Scientist: The target is an archaeal DUF488 domain-containing protein, possibly just one domain of it, and the binder is a nanobody.

Target: MLKESYVAKLKTLPKNAIKIAVGYPSIFSPSNELLKQFNEIKNKLMKKGMAESEARKKAWQQTDFKQRYQKEINSKPDVITKLKEIKKLAEKEEVYLYCYCGKKPCHRFLLIDMIQKLKE

Starting nanobody: QVQLVESGGGLVQAGGSLRLSCAASGSITKRNNMGWYRQAPGKERELVAAIESILGSAYYADSVKGRFTISRDNAKNTVYLQMNSLKPEDTAVYYCAAERYGGLFDYWGQGTQVTVSS

Backbone model:
Amino acid sequence: MLKESYVAKLKTLPKNAIKIAVGYPSIFSPSNELLKQFNEIKNKLMKKGMAESEARKKAWQQTDFKQRYQKEINSKPDVITKLKEIKKLAEKEEVYLYCYCGKKPCHRFLLIDMIQKLKE
Amino acid sequence: QVQLVESGGGLVQAGGSLRLSCAASGSITKRNNMGWYRQAPGKERELVAAIESILGSAYYADSVKGRFTISRDNAKNTVYLQMNSLKPEDTAVYYCAAERYGGLFDYWGQGTQVTVSS
């Protein structure tokens, strides 16, 4: 089974759960350029009084984060190989992809979707 | 109790190589993400390389890609940093670190000095 988590929830997971970091410094982390642009927009909106959850959604949309992140991952054959390893591992184990914080939207959900859609 | 001890630092001429070792207590390299960080005088500590515990995948800072290689030997509970084509800009104290719950590096060694002369 393939699920998501974050640091504050890791100690509540089953003892034999496999936990794989997908945030910085991980090969699955979004590029520094993408994260910088996302955070700049998010922080600007928050300075204007927007709630963080809403600011994240708008920054995600304005940076075209989903398509850009998927392109970054798909352009790296060695990373695709590791996604296939995760898919195979999740057939027999409880695998959790985790980031530092539990905020949404986040690339950890994109990774789960990409892994589930991998051929073979 | 986690202990991390770095070794292999020293003085080397530009273009040279060094191999850093991080000896860890227990089975730390198998169970934890491991990393190498460095700090030059007057600068913030920065990530150099990291190795993920489950997949064994390696992450590198852009400034060291192609020159540095992180590796581990789980039987010896040791993490290595092979540093090739060294530049004066690589001069720093290098720290080994281990991640306990996978989000922050919670355990740090005392550091080893690397000095690259021109």

Where is the site?

Colleague: It spans helices, strands and loops, including the target's Tyr24 to Phe28 stretch. Numbering is sequential along each chain, with no antibody scheme. All structures and binding effects here are computed, not measured. Each mutant builds on the running best, which changes only when beaten.

Scientist: The binder's Asn33, in CDR1, grazes the target's Ala21 and Tyr98. Would N33D tighten or loosen the grip?

Colleague: Loosen it greatly, by prediction, leaving no reliable pose. A negative charge may be unwelcome in these surroundings.

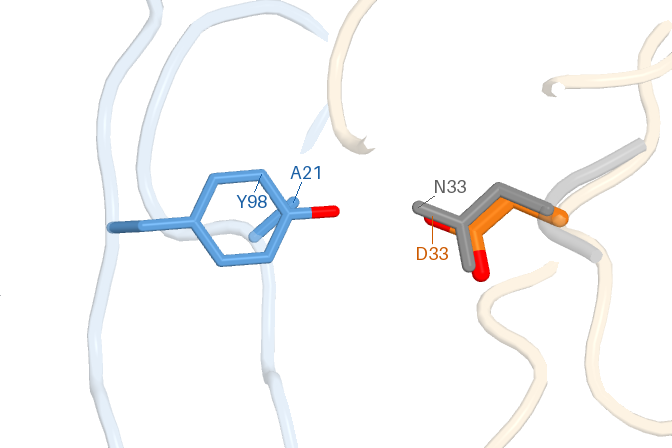
N33D near the target's Ala21 and Tyr98, with the old side chain gray, the new one orange and target residues blue. Each close-up shows one of several predicted models, with close polar atoms joined by dashes; the discussion ignores those that don't recur across predictions.

Scientist: In CDR2, Leu55 nestles against the target's Ile20, Phe28, Lys82 and Ile86, with a backbone hydrogen bond to Lys82, while Ser57 meets its Ile27. Where does L55N with S57T land?

Colleague: Far below the running best in the predictions, with no convincing placement. Polar asparagine probably suits that greasy pocket poorly, though either edit could be responsible.

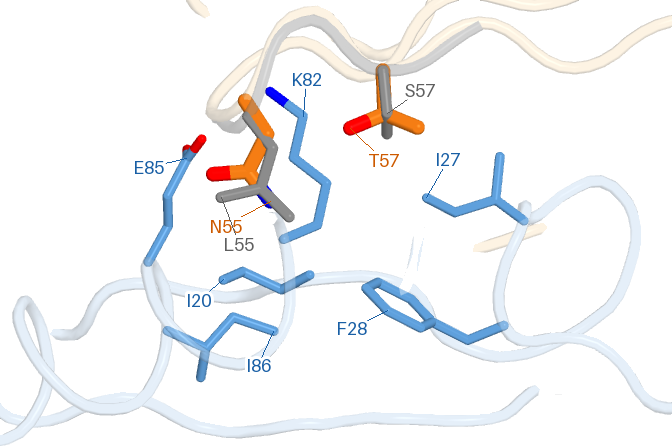
L55N and S57T overlaid on the earlier pose, with the target's Ile20, Ile27, Phe28, Lys82, Glu85 and Ile86.

Scientist: Ser53 in CDR2 has no lasting contact, and Glu99 in CDR3 brushes the target's Tyr98. Do S53G and E99K together help or hurt?

Colleague: They are predicted to help, and become the running best. Neither new residue holds a steady contact, and the binder's Leu104 leaves the target's Tyr100, so contacts don't explain the gain.

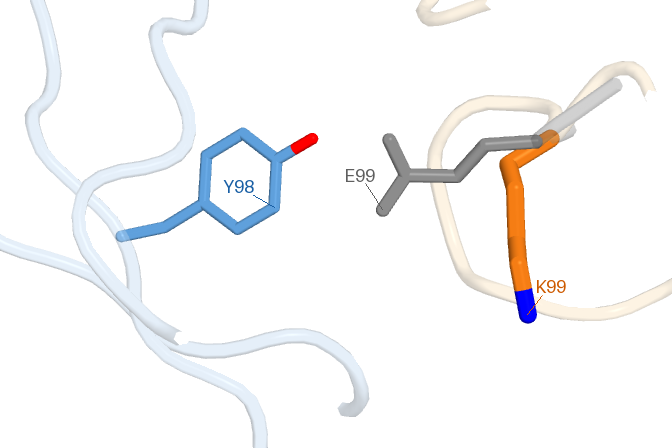
E99K beside the target's Tyr98.

Scientist: Tyr59 in CDR2 lies against the target's Tyr24, Pro25 and Ser26, while Leu104 in CDR3 is now free. How would Y59Q with L104F change engagement?

Colleague: Modelled engagement weakens sharply, and the pose becomes uncertain. Losing an aromatic ring against proline is a plausible cause, but the edits aren't separated.

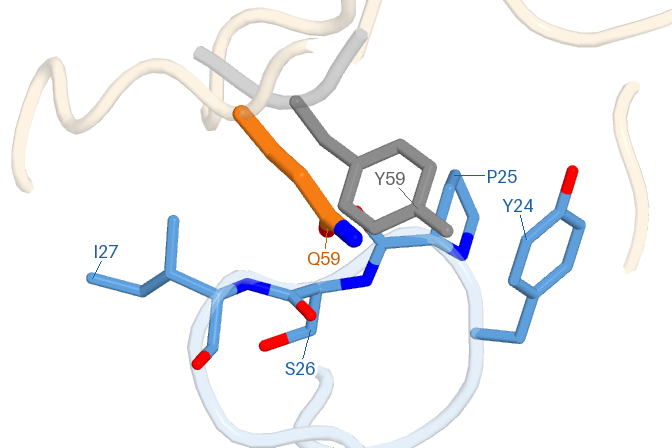
Y59Q with the target's Tyr24, Pro25, Ser26 and Ile27.

Scientist: Tyr101 in CDR3 currently rests on the target's Lys19. Is Y101E expected to increase affinity?

Colleague: No real change is expected, so it isn't kept. Glutamate forms a salt bridge with Lys19, and Leu104 regains the target's Tyr100. Perhaps the charge pair merely replaces the lost packing.

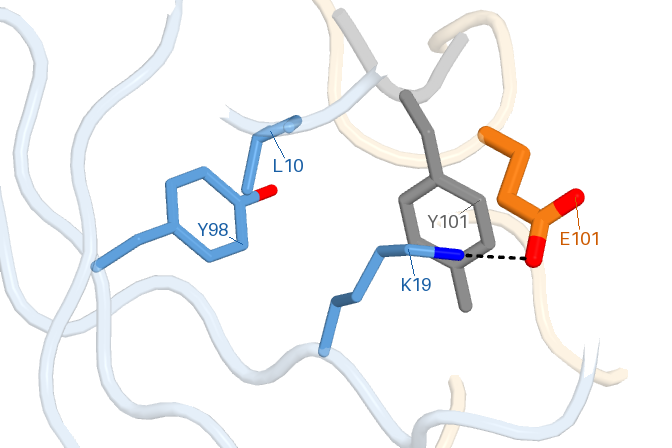
Y101E with the target's Leu10, Lys19 and Tyr98.

Scientist: Arg100 in CDR3 makes no persistent contact. Would R100S tighten or loosen the grip?

Colleague: Tighten it, the predictions say, giving a new running best. Serine makes no steady contact either, but Leu104 now sits on the target's Val7 and Tyr100, and the binder's Phe105 on its Pro25. A smaller side chain may let the loop settle.

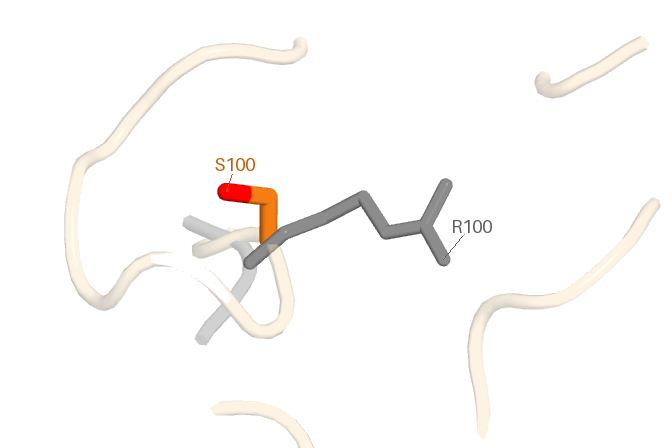
R100S, with no target residue close enough to draw.

Scientist: Lys30 in CDR1 stays clear of the target, and Ala58 in CDR2 skims its Ile27. Where does K30S with A58G land?

Colleague: On par with the running best, as computed, so neither stays. Contacts are unchanged, suggesting that both side chains contribute little.

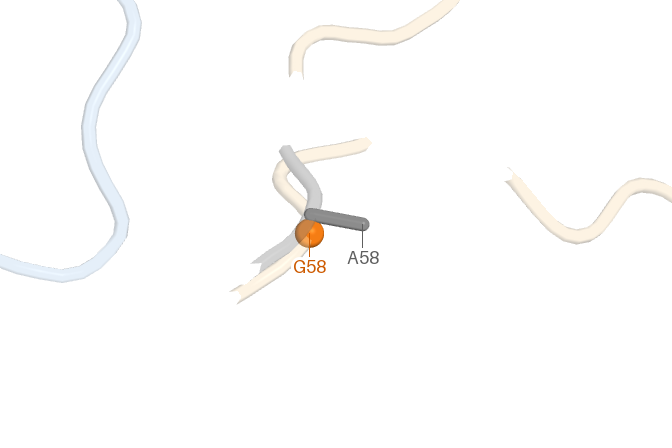
A58G, with no target residue near enough to show.

Scientist: Asn33 now just reaches the target's Ala21. Does N33T help or hurt?

Colleague: Neither, by prediction, and it is dropped. Threonine keeps the same light touch, so one small neutral residue apparently substitutes for another.

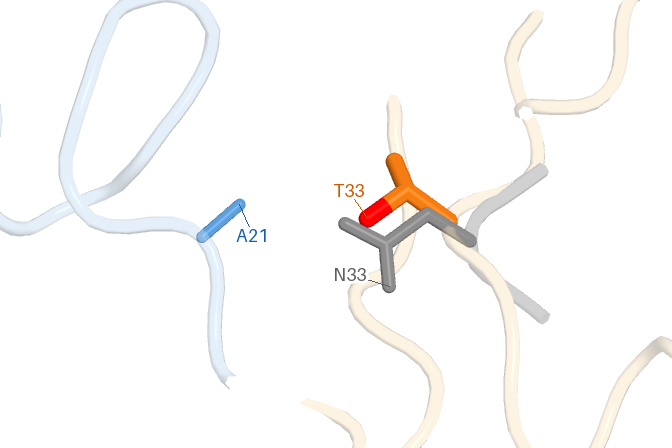
N33T beside the target's Ala21.

Scientist: How would A58N change engagement, given alanine's marginal contact with the target's Ile27?

Colleague: It weakens predicted engagement. Asparagine skims Ile27 too, so contacts offer no explanation. Since glycine was tolerated, extra size or polarity may be the trouble.

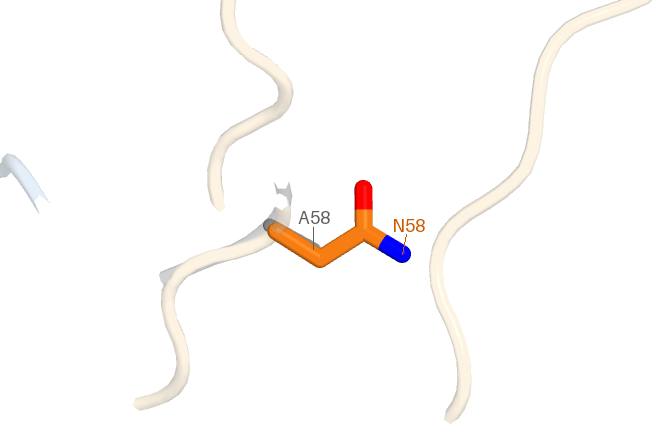
A58N, with no target residue within drawing range.

Scientist: Leu55 still fills its pocket, and Ser57 adjoins the target's Ile27. Is L55R with S57M expected to increase affinity?

Colleague: No, a large decrease is expected, with no dependable pose. Arginine would bring positive charge into a hydrophobic pocket beside the target's Lys82, though methionine's bulk could also contribute.

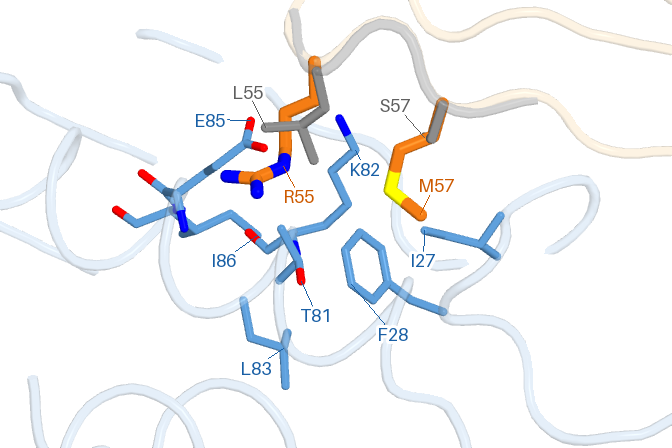
L55R and S57M overlaid on the earlier pose, with the target's Ile27, Phe28, Thr81, Lys82, Leu83, Glu85 and Ile86.

Scientist: Tyr101 now grazes the target's Leu10, and Leu104 covers its Val7 and Tyr100. Would Y101W with L104I tighten or loosen the grip?

Colleague: Likely neither in the modelled complex, so the running best stands. Tryptophan brushes Leu10 and Lys19, while isoleucine keeps leucine's partners. Both swaps presumably preserve the chemistry needed.

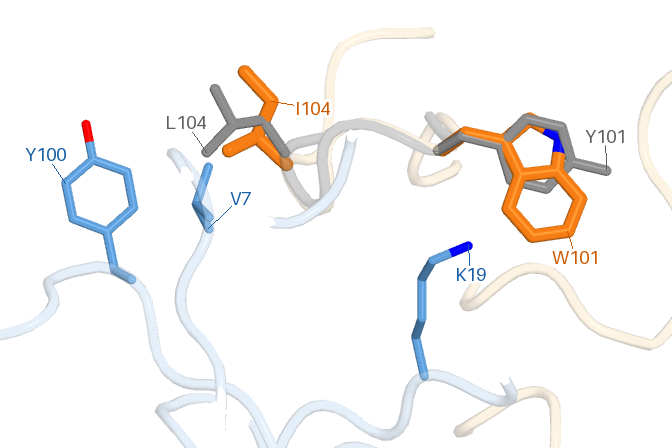
L104I and Y101W with the target's Val7, Lys19 and Tyr100.

Scientist: Ile54 in CDR2 leans on the target's Ile18 and Ile20, and Gly103 in CDR3 lightly meets its Val7, Leu10 and Tyr98. Where does I54Y with G103Y land?

Colleague: Far below the running best, by prediction. Tyr54 trades Ile20 for Leu89. Tyr103 presses on the target's Val7, Ala21, Tyr98 and Tyr100, and hydrogen-bonds to the backbone of its Gly23 and Tyr24. Yet Leu104 and Phe105 lose their packing, so the added bulk may displace established contacts.

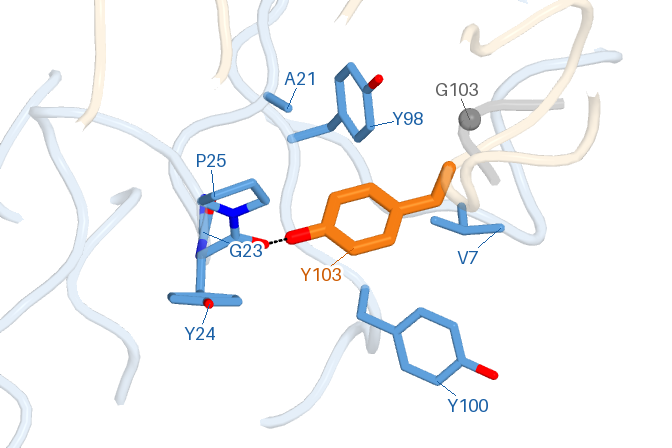
G103Y with the target's Val7, Ala21, Gly23, Tyr24, Pro25, Tyr98 and Tyr100.

Scientist: Lys99 now lightly touches the target's Ala21 and Tyr98. Does K99V help or hurt?

Colleague: It hurts predicted binding badly. Valine holds no contact, and Phe105 comes off the target's Pro25. Lysine's reach or charge may support the loop in a way that short, branched valine cannot.

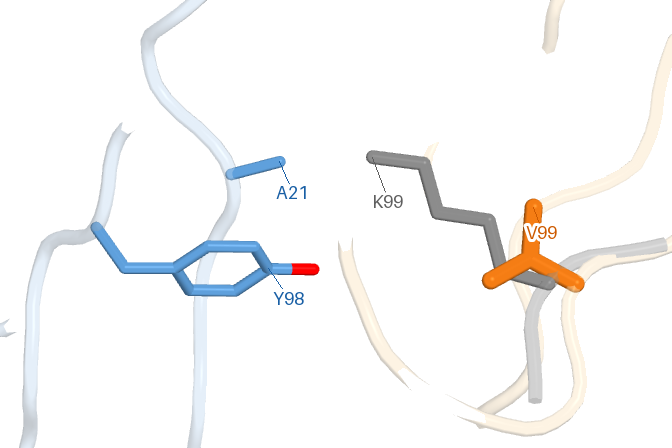
K99V with the target's Ala21 and Tyr98.

Scientist: Asn33 grazes the target's Ala21, and Tyr101 its Leu10. How would N33D with Y101E change engagement?

Colleague: It strengthens computed engagement, and this mutant becomes the running best. Asp33 brushes Ala21 and Tyr98, and Glu101 brushes Leu10 and Lys19. Neither edit helped alone on earlier designs. Aspartate may be acceptable now that the binder's position 99 is lysine instead of glutamate, but that link is untested.

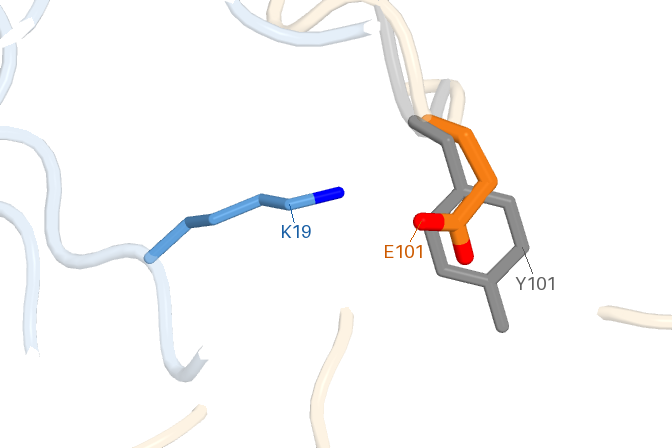
Y101E beside the target's Lys19.

Scientist: Tyr59 still spans the target's Tyr24 to Ser26, and Gly103 lies just against its Val7, Leu10 and Tyr98. Is Y59M with G103M expected to increase affinity?

Colleague: No, a steep decrease is expected. Met59 keeps tyrosine's partners, and Met103 only skims Val7 and Tyr98. Lys99 loses a hydrogen bond it has been making to the target's Tyr98, and Leu104 leaves Val7. Crowding at 103 could explain this, though losing the ring may also matter.

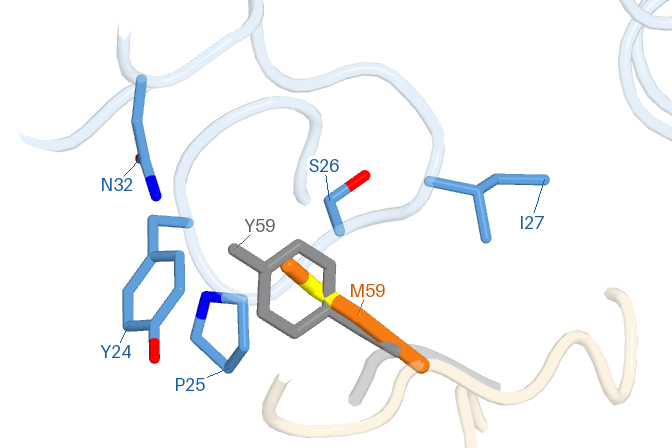
Y59M with the target's Tyr24, Pro25, Ser26, Ile27 and Asn32.

Scientist: Ala50 in CDR2 sits against the target's Pro25, as does Tyr59. Would A50S with Y59K tighten or loosen the grip?

Colleague: Loosen it, according to the predictions. Serine hardly reaches Pro25, and lysine meets Pro25 and Ile27 but gives up Tyr24 and Ser26. That loop seems to prefer broad, nonpolar cover.

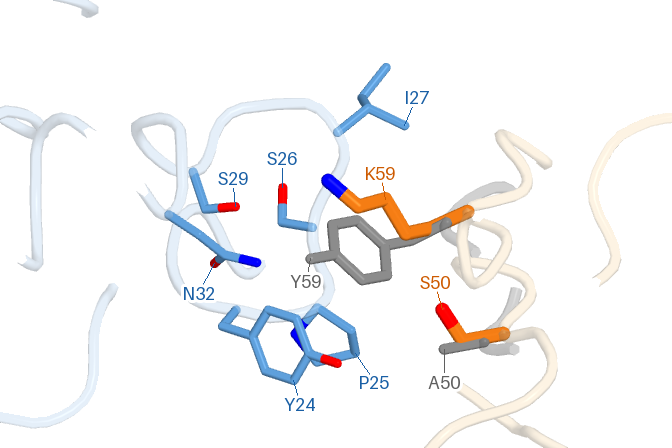
Y59K and A50S with the target's Tyr24, Pro25, Ser26, Ile27, Ser29 and Asn32.

Scientist: Which design is best overall?

Colleague: The one carrying N33D, S53G, E99K, R100S and Y101E. Its predicted binding is far better than the start's, with a confidently modelled interface.

Final nanobody: QVQLVESGGGLVQAGGSLRLSCAASGSITKRNDMGWYRQAPGKERELVAAIEGILGSAYYADSVKGRFTISRDNAKNTVYLQMNSLKPEDTAVYYCAAKSEGGLFDYWGQGTQVTVSS

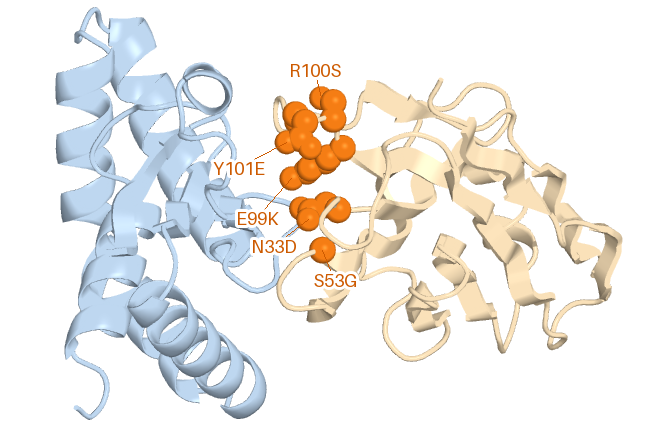
The final complex, with the target pale blue, the binder pale orange and changed side chains as orange spheres.

Scientist: So what does this target want from a binder?

Colleague: The predictions favor hydrophobic cover of three patches. The binder's Ile54 and Leu55 serve the surface formed by the target's Ile18, Ile20, Phe28, Lys82 and Ile86. Framework Leu47 joins Ala50, Tyr59 and Phe105 around the target's Pro25, with Ser57 beside its Ile27. Leucine or isoleucine at 104 covers the target's Val7 and Tyr100.

They also favor Lys99, hydrogen-bonded to the target's Tyr98, and small residues at 58 and 100. Position 101 is permissive, and Asp33 pays off only alongside other edits. They disfavor valine at 99 and asparagine at 58. On the evidence of paired edits only, they also argue against polar or charged residues at 55, replacing Tyr59, and adding bulk at 54 or 103.